A glutamate sits among leucines and alanines on one strand of Actinodefensin-associated protein B, a negative charge in an otherwise oily stretch. This protein is the target, and the binder is a 123-residue nanobody. All structures and outcomes here come from computation, and none has been measured.

Target sequence: MTAPARNPSGRFVLGPRVRLTWLPFGGAVLLNEKTLALAECVEEDAAVMGRLLAGERPDPGDPDVRRVVRDLLTSQWLVVTDEAK

Starting nanobody: EVQLVESGGGLVQPGGSLRLSCAASGFTFSSYFMSWVRQAPGKGLEWIGVILRLGEALYNPSLKSLVTISRDNSKNTLYLQMNSLRAEDTATYYCARNKTGTIGGPKSNFDIWGQGTTVTVSS

Predicted structure:
């Protein structure tokens, strides 16, 4: 019935035209090459994002992970591909 | 008052090189990401690249081999080096200050723009 936005069955990938740059002292910068929007991601959130991109499933019991997943998906920095096969 | 002022534009022959400057004032320059953007006559805006606070630059992939962005935080100045210029590089070139948000915050891109400097590549 509802879309599996919080616990998707597919993989997290960068959104369309989104570019990720890791910062040397922790953290990351996300750029949408189409809209030119920029977001900075603090070290803790960047670590969560990195694990998601590596295929780790988000821990639904961790409120910080839930927040990061929600923010990344609602702003389309990440998307879930249900057609990963 | 917050200002960005580009300079260094002009007429250049195809194959030539040009360095543009952008003088920043009225804000803490070193705290901001900065971008170059261009607009060819009759066309939309084309982003060239952004330079991060400590000098790492990210480029539009189609322009990466032609341009180099740098900054001198001690002089509050942003630079764009352009090489092997072609007629299609004729444009007004703008520097712009990026408005950087959080992953969950409002999305925006640029909050301050310069007036632009015009580059004409013509034989």
């Amino acid at each position: 019935m509802t879309a599996p936005a919080r616990n998707p069955s597919g993989r997290f990938v960068l959104g369309p035209r989104v570019r990720l740059t890791w910062l040397p002292f922790g953290g990351a910068v996300l750029l949408n090459e189409k809209t030119l929007a920029l977001a900075e991601c603090v070290e803790e959130d960047a670590a969560v994002m990195g694990r998601l991109l590596a295929g780790e499933r988000p821990d639904p019991g961790d409120p910080d992970v839930r927040r990061v997943v929600r923010d990344l998906l609602t702003s389309q920095w990440l998307v879930v591909t249900d057609e990963a096969k | 008052e917050v200002q960005l002022v580009e300079s260094g534009g002009g007429l250049v022959q195809p194959g030539g090189s040009l360095r543009l400057s952008c003088a920043a004032s009225g804000f803490t320059f070193s705290s901001y990401f900065m971008s170059w953007v261009r607009q060819a006559p009759g066309k939309g805006l084309e982003w060239i690249g952004v330079i991060l606070r400590l000098g790492e630059a990210l480029y539009n992939p189609s322009l990466k081999s032609l341009v180099t962005i740098s900054r001198d935080n001690s002089k509050n100045t942003l630079y764009l080096q352009m090489n092997s210029l072609r007629a299609e590089d004729t444009a007004t070139y703008y520097c712009a200050r990026n408005k950087t948000g959080t992953i969950g915050g409002p999305k925006s891109n640029f909050d301050i723009w310069g007036q632009g400097t015009t580059v004409t590549v013509s034989s």

Numbering is sequential along each chain and follows no antibody scheme. The glutamate is the target's E40, on the strand that runs from L36 to C41. At the start it forms a salt bridge with the binder's R53, in the CDR2 loop. The binder's CDR3 loop follows that strand and reaches the target's helical residues V68, D71, L72 and S75, along with W77 just beyond. Each variant is made from, and compared with, the working design, meaning the best so far.

Do F33E and T102V together strengthen or weaken the complex with the target?

Result: They are predicted to weaken it greatly. The binder's F33, in CDR1, rests against the target's V29, L38 and E40, while its T102, in CDR3, only grazes the strand. The variant cannot be placed reliably. A glutamate probably forfeits hydrophobic packing and repels the target's E40, though neither substitution is tested alone.

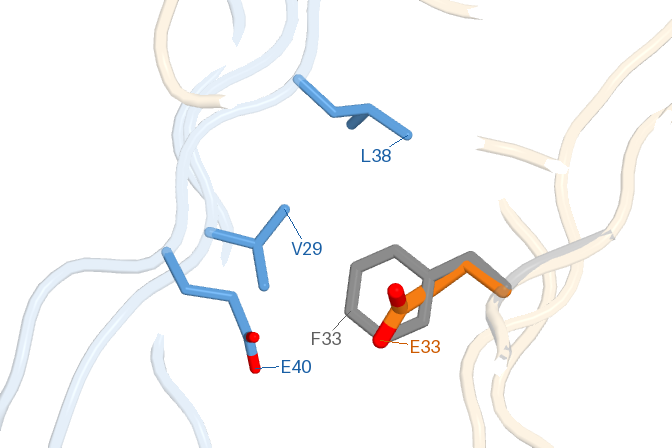
F33E laid onto the earlier design's pose, with the old side chain gray, the new one orange and the target's V29, L38 and E40 blue. These views use one predicted model apiece and draw its polar contacts as dashes; a bond that most other predictions lack is treated as absent in the text.

How does R53K with G101K look for binding?

Result: Very poor; predicted binding deteriorates sharply. In the working design, R53 pairs with the target's E40, and G101, in CDR3, makes backbone-to-backbone hydrogen bonds with the target's L38 and E40. No dependable arrangement emerges for the variant. Glycine has no side chain, which may be what lets the backbones lie so close.

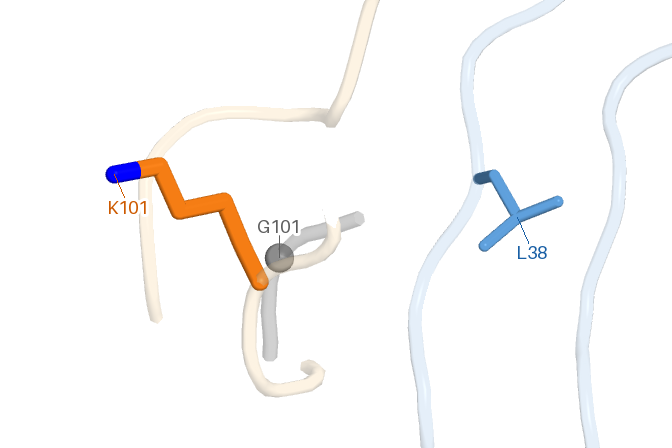
G101K beside the target's L38.

True or false: compared with the working design, K99L with T100V changes binding very little.

Result: False; predicted binding improves, and both CDR3 substitutions are carried forward. Position 99 only brushes the target's L38 either way. V100 keeps threonine's contact with the target's L38 and adds A39 and E40. Trading a hydroxyl for a methyl plausibly suits this largely nonpolar stretch.

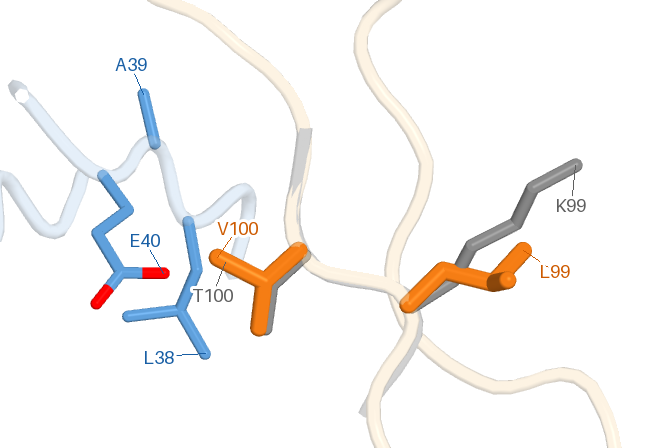
T100V and K99L with the target's L38, A39 and E40.

Do L58I and G101I bring about stronger binding than that of the working design?

Result: No, modelled binding weakens greatly. I58, in CDR2, sits more closely against the target's R19 and T21, although the binder's Y59 loses its backbone bond to R19. I101 touches the target's A39 and keeps the backbone bond to E40, but loses the one to L38. A branched side chain here may pry the backbones apart.

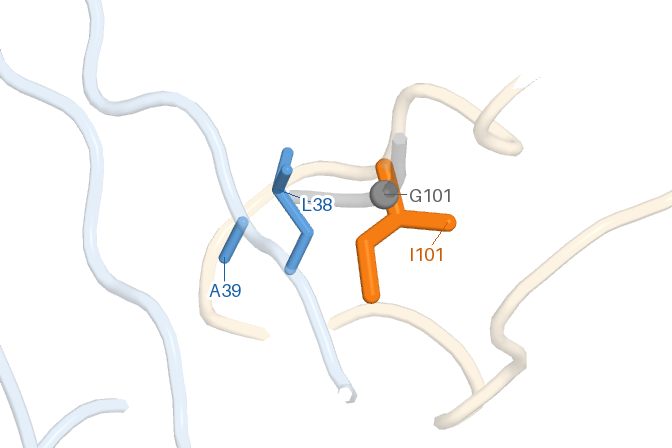
G101I with the target's L38 and A39.

In which direction do Y59E and S108F push binding?

Result: Nowhere; predicted binding stays about the same, and the working design stands. Position 59, in CDR2, bonds to the target's R19 through its backbone, which glutamate also supplies. Position 108, in CDR3, merely skims the target's L36, A37 and L38 as either residue.

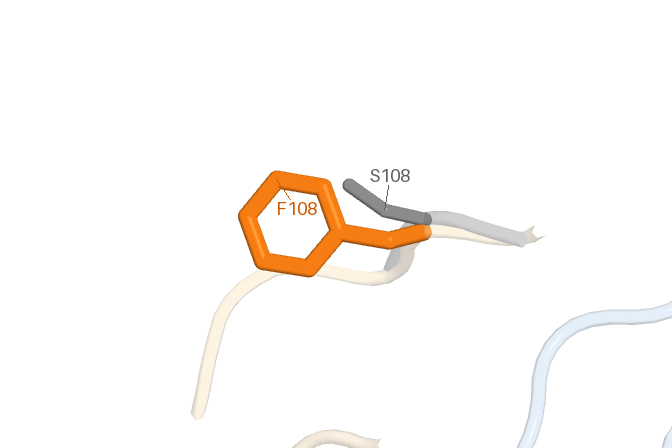
S108F, with no target residue near enough to be drawn.

What would you expect if E56R, L99T and F110S were applied to the binder?

Result: Expect weaker binding, likely. R56, in CDR2, gains packing against the target's T21 and a hydrogen bond to the backbone of W22. In CDR3, however, T99 and S110 make no lasting contact, and K107 lets go of the target's A37 and S75. Removing the F110 ring from the target's L36 may be part of the cost.

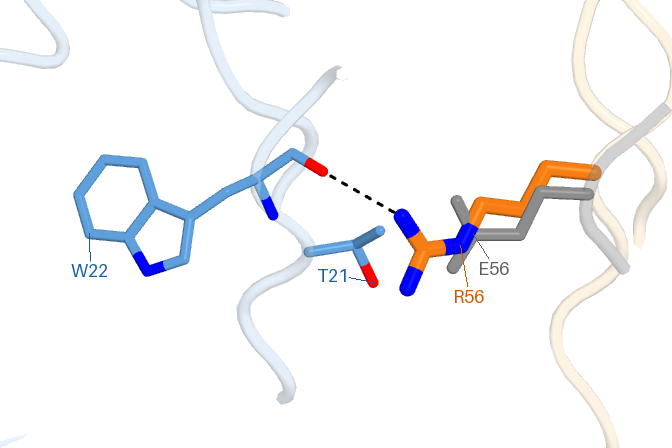
E56R with the target's T21 and W22.

Do G101W and N109F strengthen or weaken the complex?

Result: They weaken the computed complex severely, leaving no trustworthy pose. Tryptophan puts the largest side chain where the binder's backbone meets the target's L38 and E40. Phenylalanine, in CDR3, lacks the amide with which N109 bonds to the backbone of the target's T35. Either could be responsible.

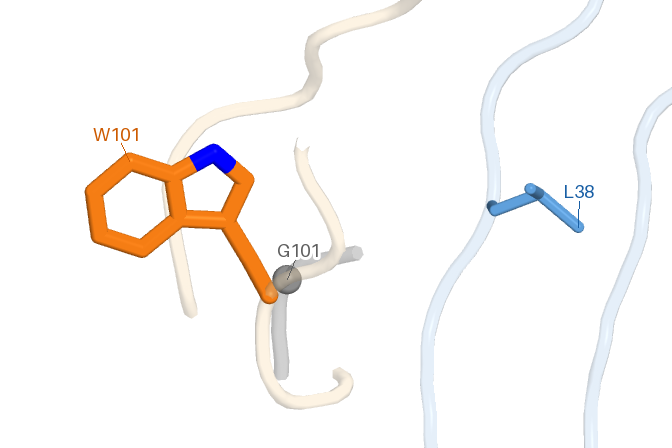
G101W beside the target's L38.

How does the combination of G101K, T102L and I103H look for binding?

Result: Very poor; predicted binding falls steeply. The binder's I103 nestles against the target's V68, D71, L72 and W77, a mostly hydrophobic pocket that probably suits polar histidine less well. G101 is replaced again too. The variant's placement is too uncertain to show which contacts fail.

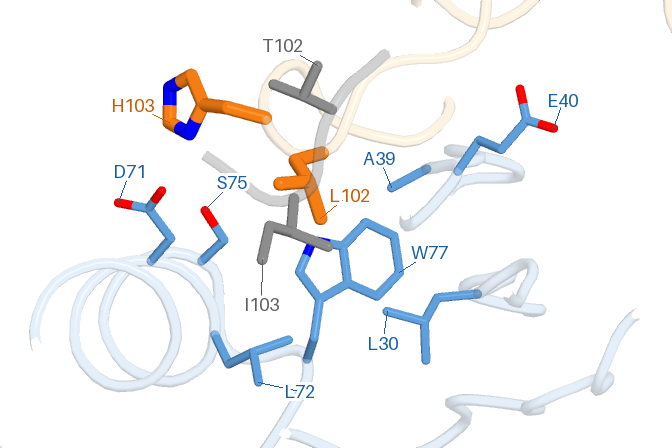
I103H and T102L laid onto the earlier design's pose, with target residues including A39, E40, D71, L72 and W77.

True or false: L54V with G101K changes binding very little.

Result: False; modelled binding deteriorates badly, and no reliable pose is found. The binder's L54, in CDR2, has no consistent target contact at this stage, so suspicion falls on the lysine, which may disturb the backbone bonds to the target's L38 and E40.

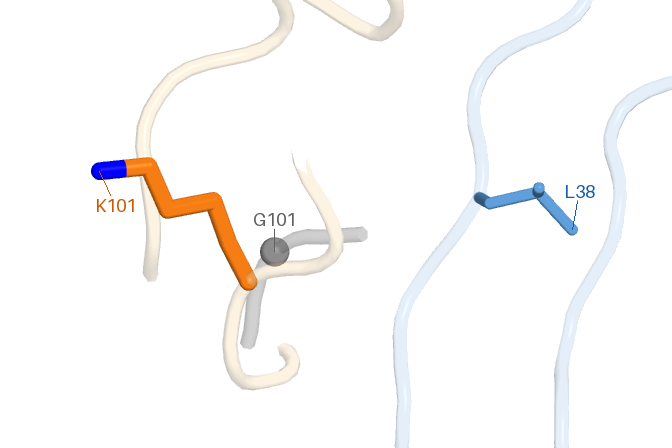
G101K next to the target's L38.

Do S108I and N109L bring about stronger binding?

Result: No, predicted binding weakens. I108 gains packing against the target's A37 and L38, but L109 gives up both the hydrogen bond to the target's T35 and the contact with L36. The binder's K107 also stops leaning on the target's S75. The added hydrophobic surface apparently does not repay these losses.

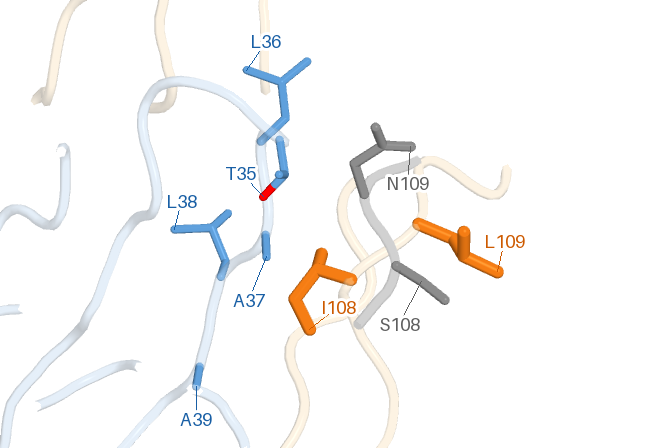
S108I and N109L along the target's T35 to A39.

In which direction do I103L, G104A and S108M push binding?

Result: Upward in the prediction, and all three enter the working design. L103 keeps its backbone bonds to the target's S75 and W77 and its packing with L72 and W77, while trading V68 and D71 for C41. A104 now meets the target's D71, and M108 lies against the target's L36 and L38. Leucine may fit the pocket better, but the gain cannot be assigned to one substitution.

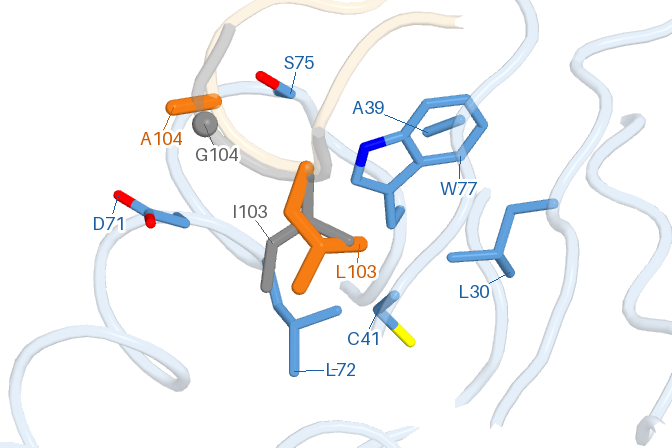
I103L and G104A with target residues including C41, D71, L72, S75 and W77.

What would you expect if R53K and K107V were applied?

Result: Expect much weaker binding. K53 keeps the positive charge but scarcely reaches the target's E40, and the salt bridge disappears, suggesting that arginine's longer, forked side chain matters. V107 touches the target's A37 but lacks the backbone bond to L38 that K107 makes in the current working design. The binder's L103 and P106 also lose their packing with the target's W77.

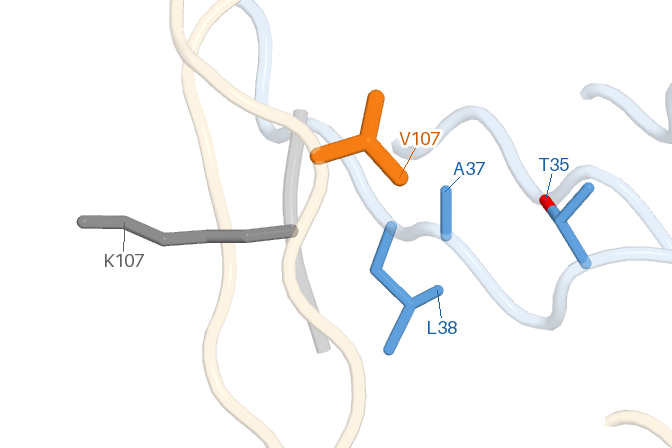
K107V with the target's T35, A37 and L38.

Do L52H and K107R strengthen or weaken the complex?

Result: They weaken the modelled complex. In CDR2, H52 leaves the target's V29 for L23 and F25, and hydrogen bonds to E40. R107 preserves the backbone bond to the target's L38. The binder's L103 slips off the target's W77 and its P106 off A37, but packing is gained elsewhere, so the contacts do not clearly explain the decline.

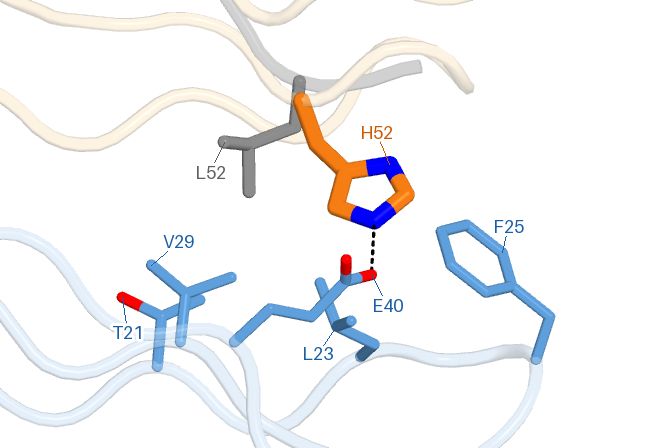
L52H among the target's T21, L23, F25, V29 and E40.

How does V100T with K107L look for binding?

Result: Poor; computed binding deteriorates. T100 hydrogen bonds to the target's E40 but gives up valine's packing with L38 and A39, and L107 loses the backbone bond to the target's L38. Both changes seem to loosen the hold on the middle of the strand.

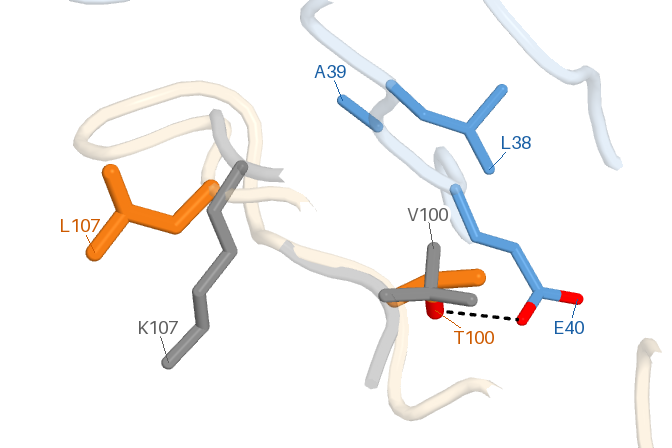
V100T and K107L with the target's L38, A39 and E40.

True or false: V50S with L103Y changes binding very little.

Result: False; predicted binding deteriorates greatly. Position 50, in CDR2, hardly meets the target either way. Y103 reaches further than leucine, hydrogen bonding to the target's D45 and R67. Meanwhile the binder's G101 loses its backbone bond to the target's L38, and its P106 leaves the target's A37 and W77. The larger ring may win its contacts by displacing the loop.

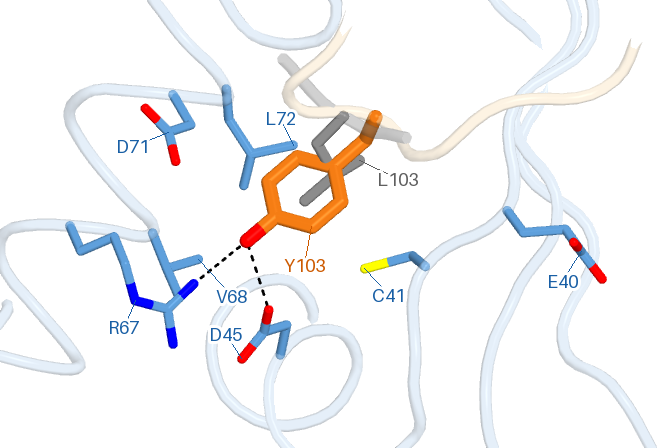
L103Y with target residues including C41, D45, R67, D71 and L72.

Do L58M and M108S bring about stronger binding?

Result: Yes, stronger binding is predicted, and both are kept. M58 retains leucine's contact with the target's L31 and also reaches R19, perhaps because methionine is longer and more flexible. Position 108, serine once more, sits against the target's L36 and A37 instead of L36 and L38, and the binder's N98 regains contact with that L38.

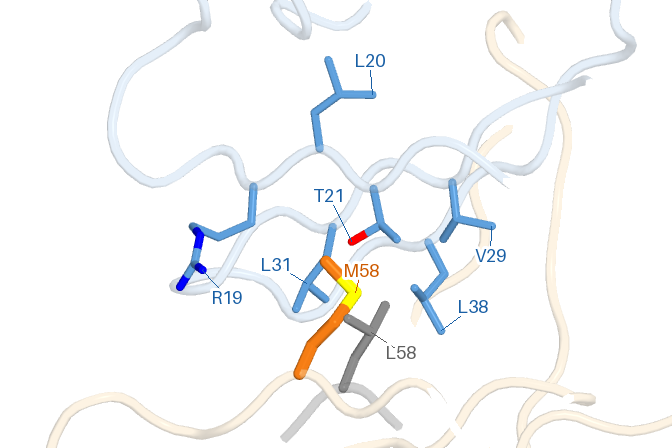
L58M with target residues including R19, T21, V29 and L31.

In which direction do A104G and N109G push binding?

Result: Upward, as computed, and both join the working design. G104 gives up alanine's packing against the target's D71. N109 has no stable contact by now, and G109 only brushes the target's L36. Next door, however, the binder's S108 gains hydrogen bonds to the backbone of the target's T35 and A37. The glycines may let the loop settle into a better shape.

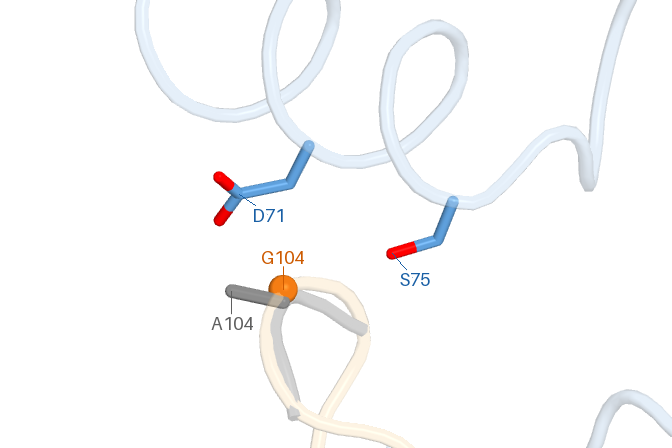
A104G with the target's D71 and S75.

What would you expect if F33Y and V100T were applied?

Result: Expect weaker binding, likely. Y33 keeps the contact with the target's V29 and adds a hydrogen bond to E40, but T100 loses the packing with the target's L38 and A39. Valine outranks threonine at position 100 in every comparison, which suggests a preference, although another substitution always accompanies the change.

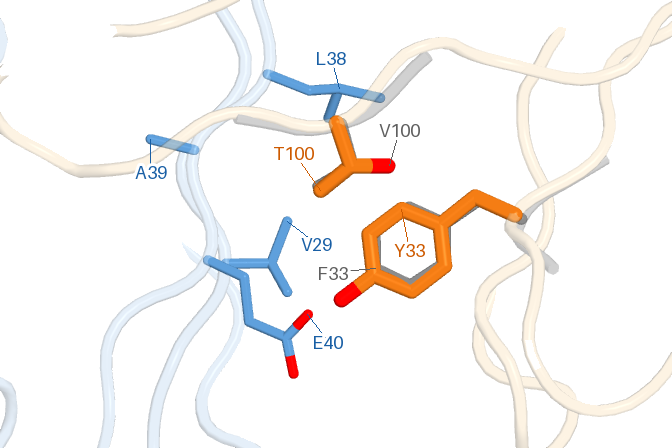
F33Y and V100T with the target's V29, L38, A39 and E40.

The best design overall is the one reached with A104G and N109G. It differs from the start by L58M, K99L, T100V, I103L and N109G, and is predicted to bind far better, with a confidently modelled interface.

Final nanobody: EVQLVESGGGLVQPGGSLRLSCAASGFTFSSYFMSWVRQAPGKGLEWIGVILRLGEAMYNPSLKSLVTISRDNSKNTLYLQMNSLRAEDTATYYCARNLVGTLGGPKSGFDIWGQGTTVTVSS

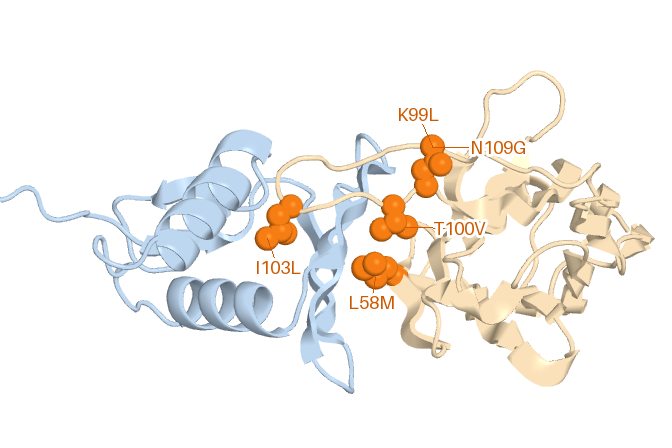
The whole final complex, with the target pale blue, the binder pale orange and the side chains that differ from the start as orange spheres.

The predictions favor a binder whose CDR3 lies closely along the target's strand. The binder's G101 bonds backbone to backbone with the target's L38 and E40, its K107 does the same with L38, and its S108 bonds to the backbone of the target's T35 and A37. Moderately sized hydrophobic side chains complete the fit: valine at 100 over the target's L38 and A39, and leucine at 103 against the target's C41 and L72. Glycines at 104 and 109 are favored as a pair. Outside CDR3, the favored binder has arginine at 53 for the target's E40, with nonpolar F33, W47, L52 and M58 covering the target's V29, L31 and L36.

Because the substitutions come in groups, each warning is an inference. The clearest is against replacing the binder's G101, since every variant that does so fares far worse. The predictions also disfavor an acid at binder position 33, lysine at 53, a polar ring at 103, replacing K107, and adding hydrogen bonds at the expense of close packing along the target's strand.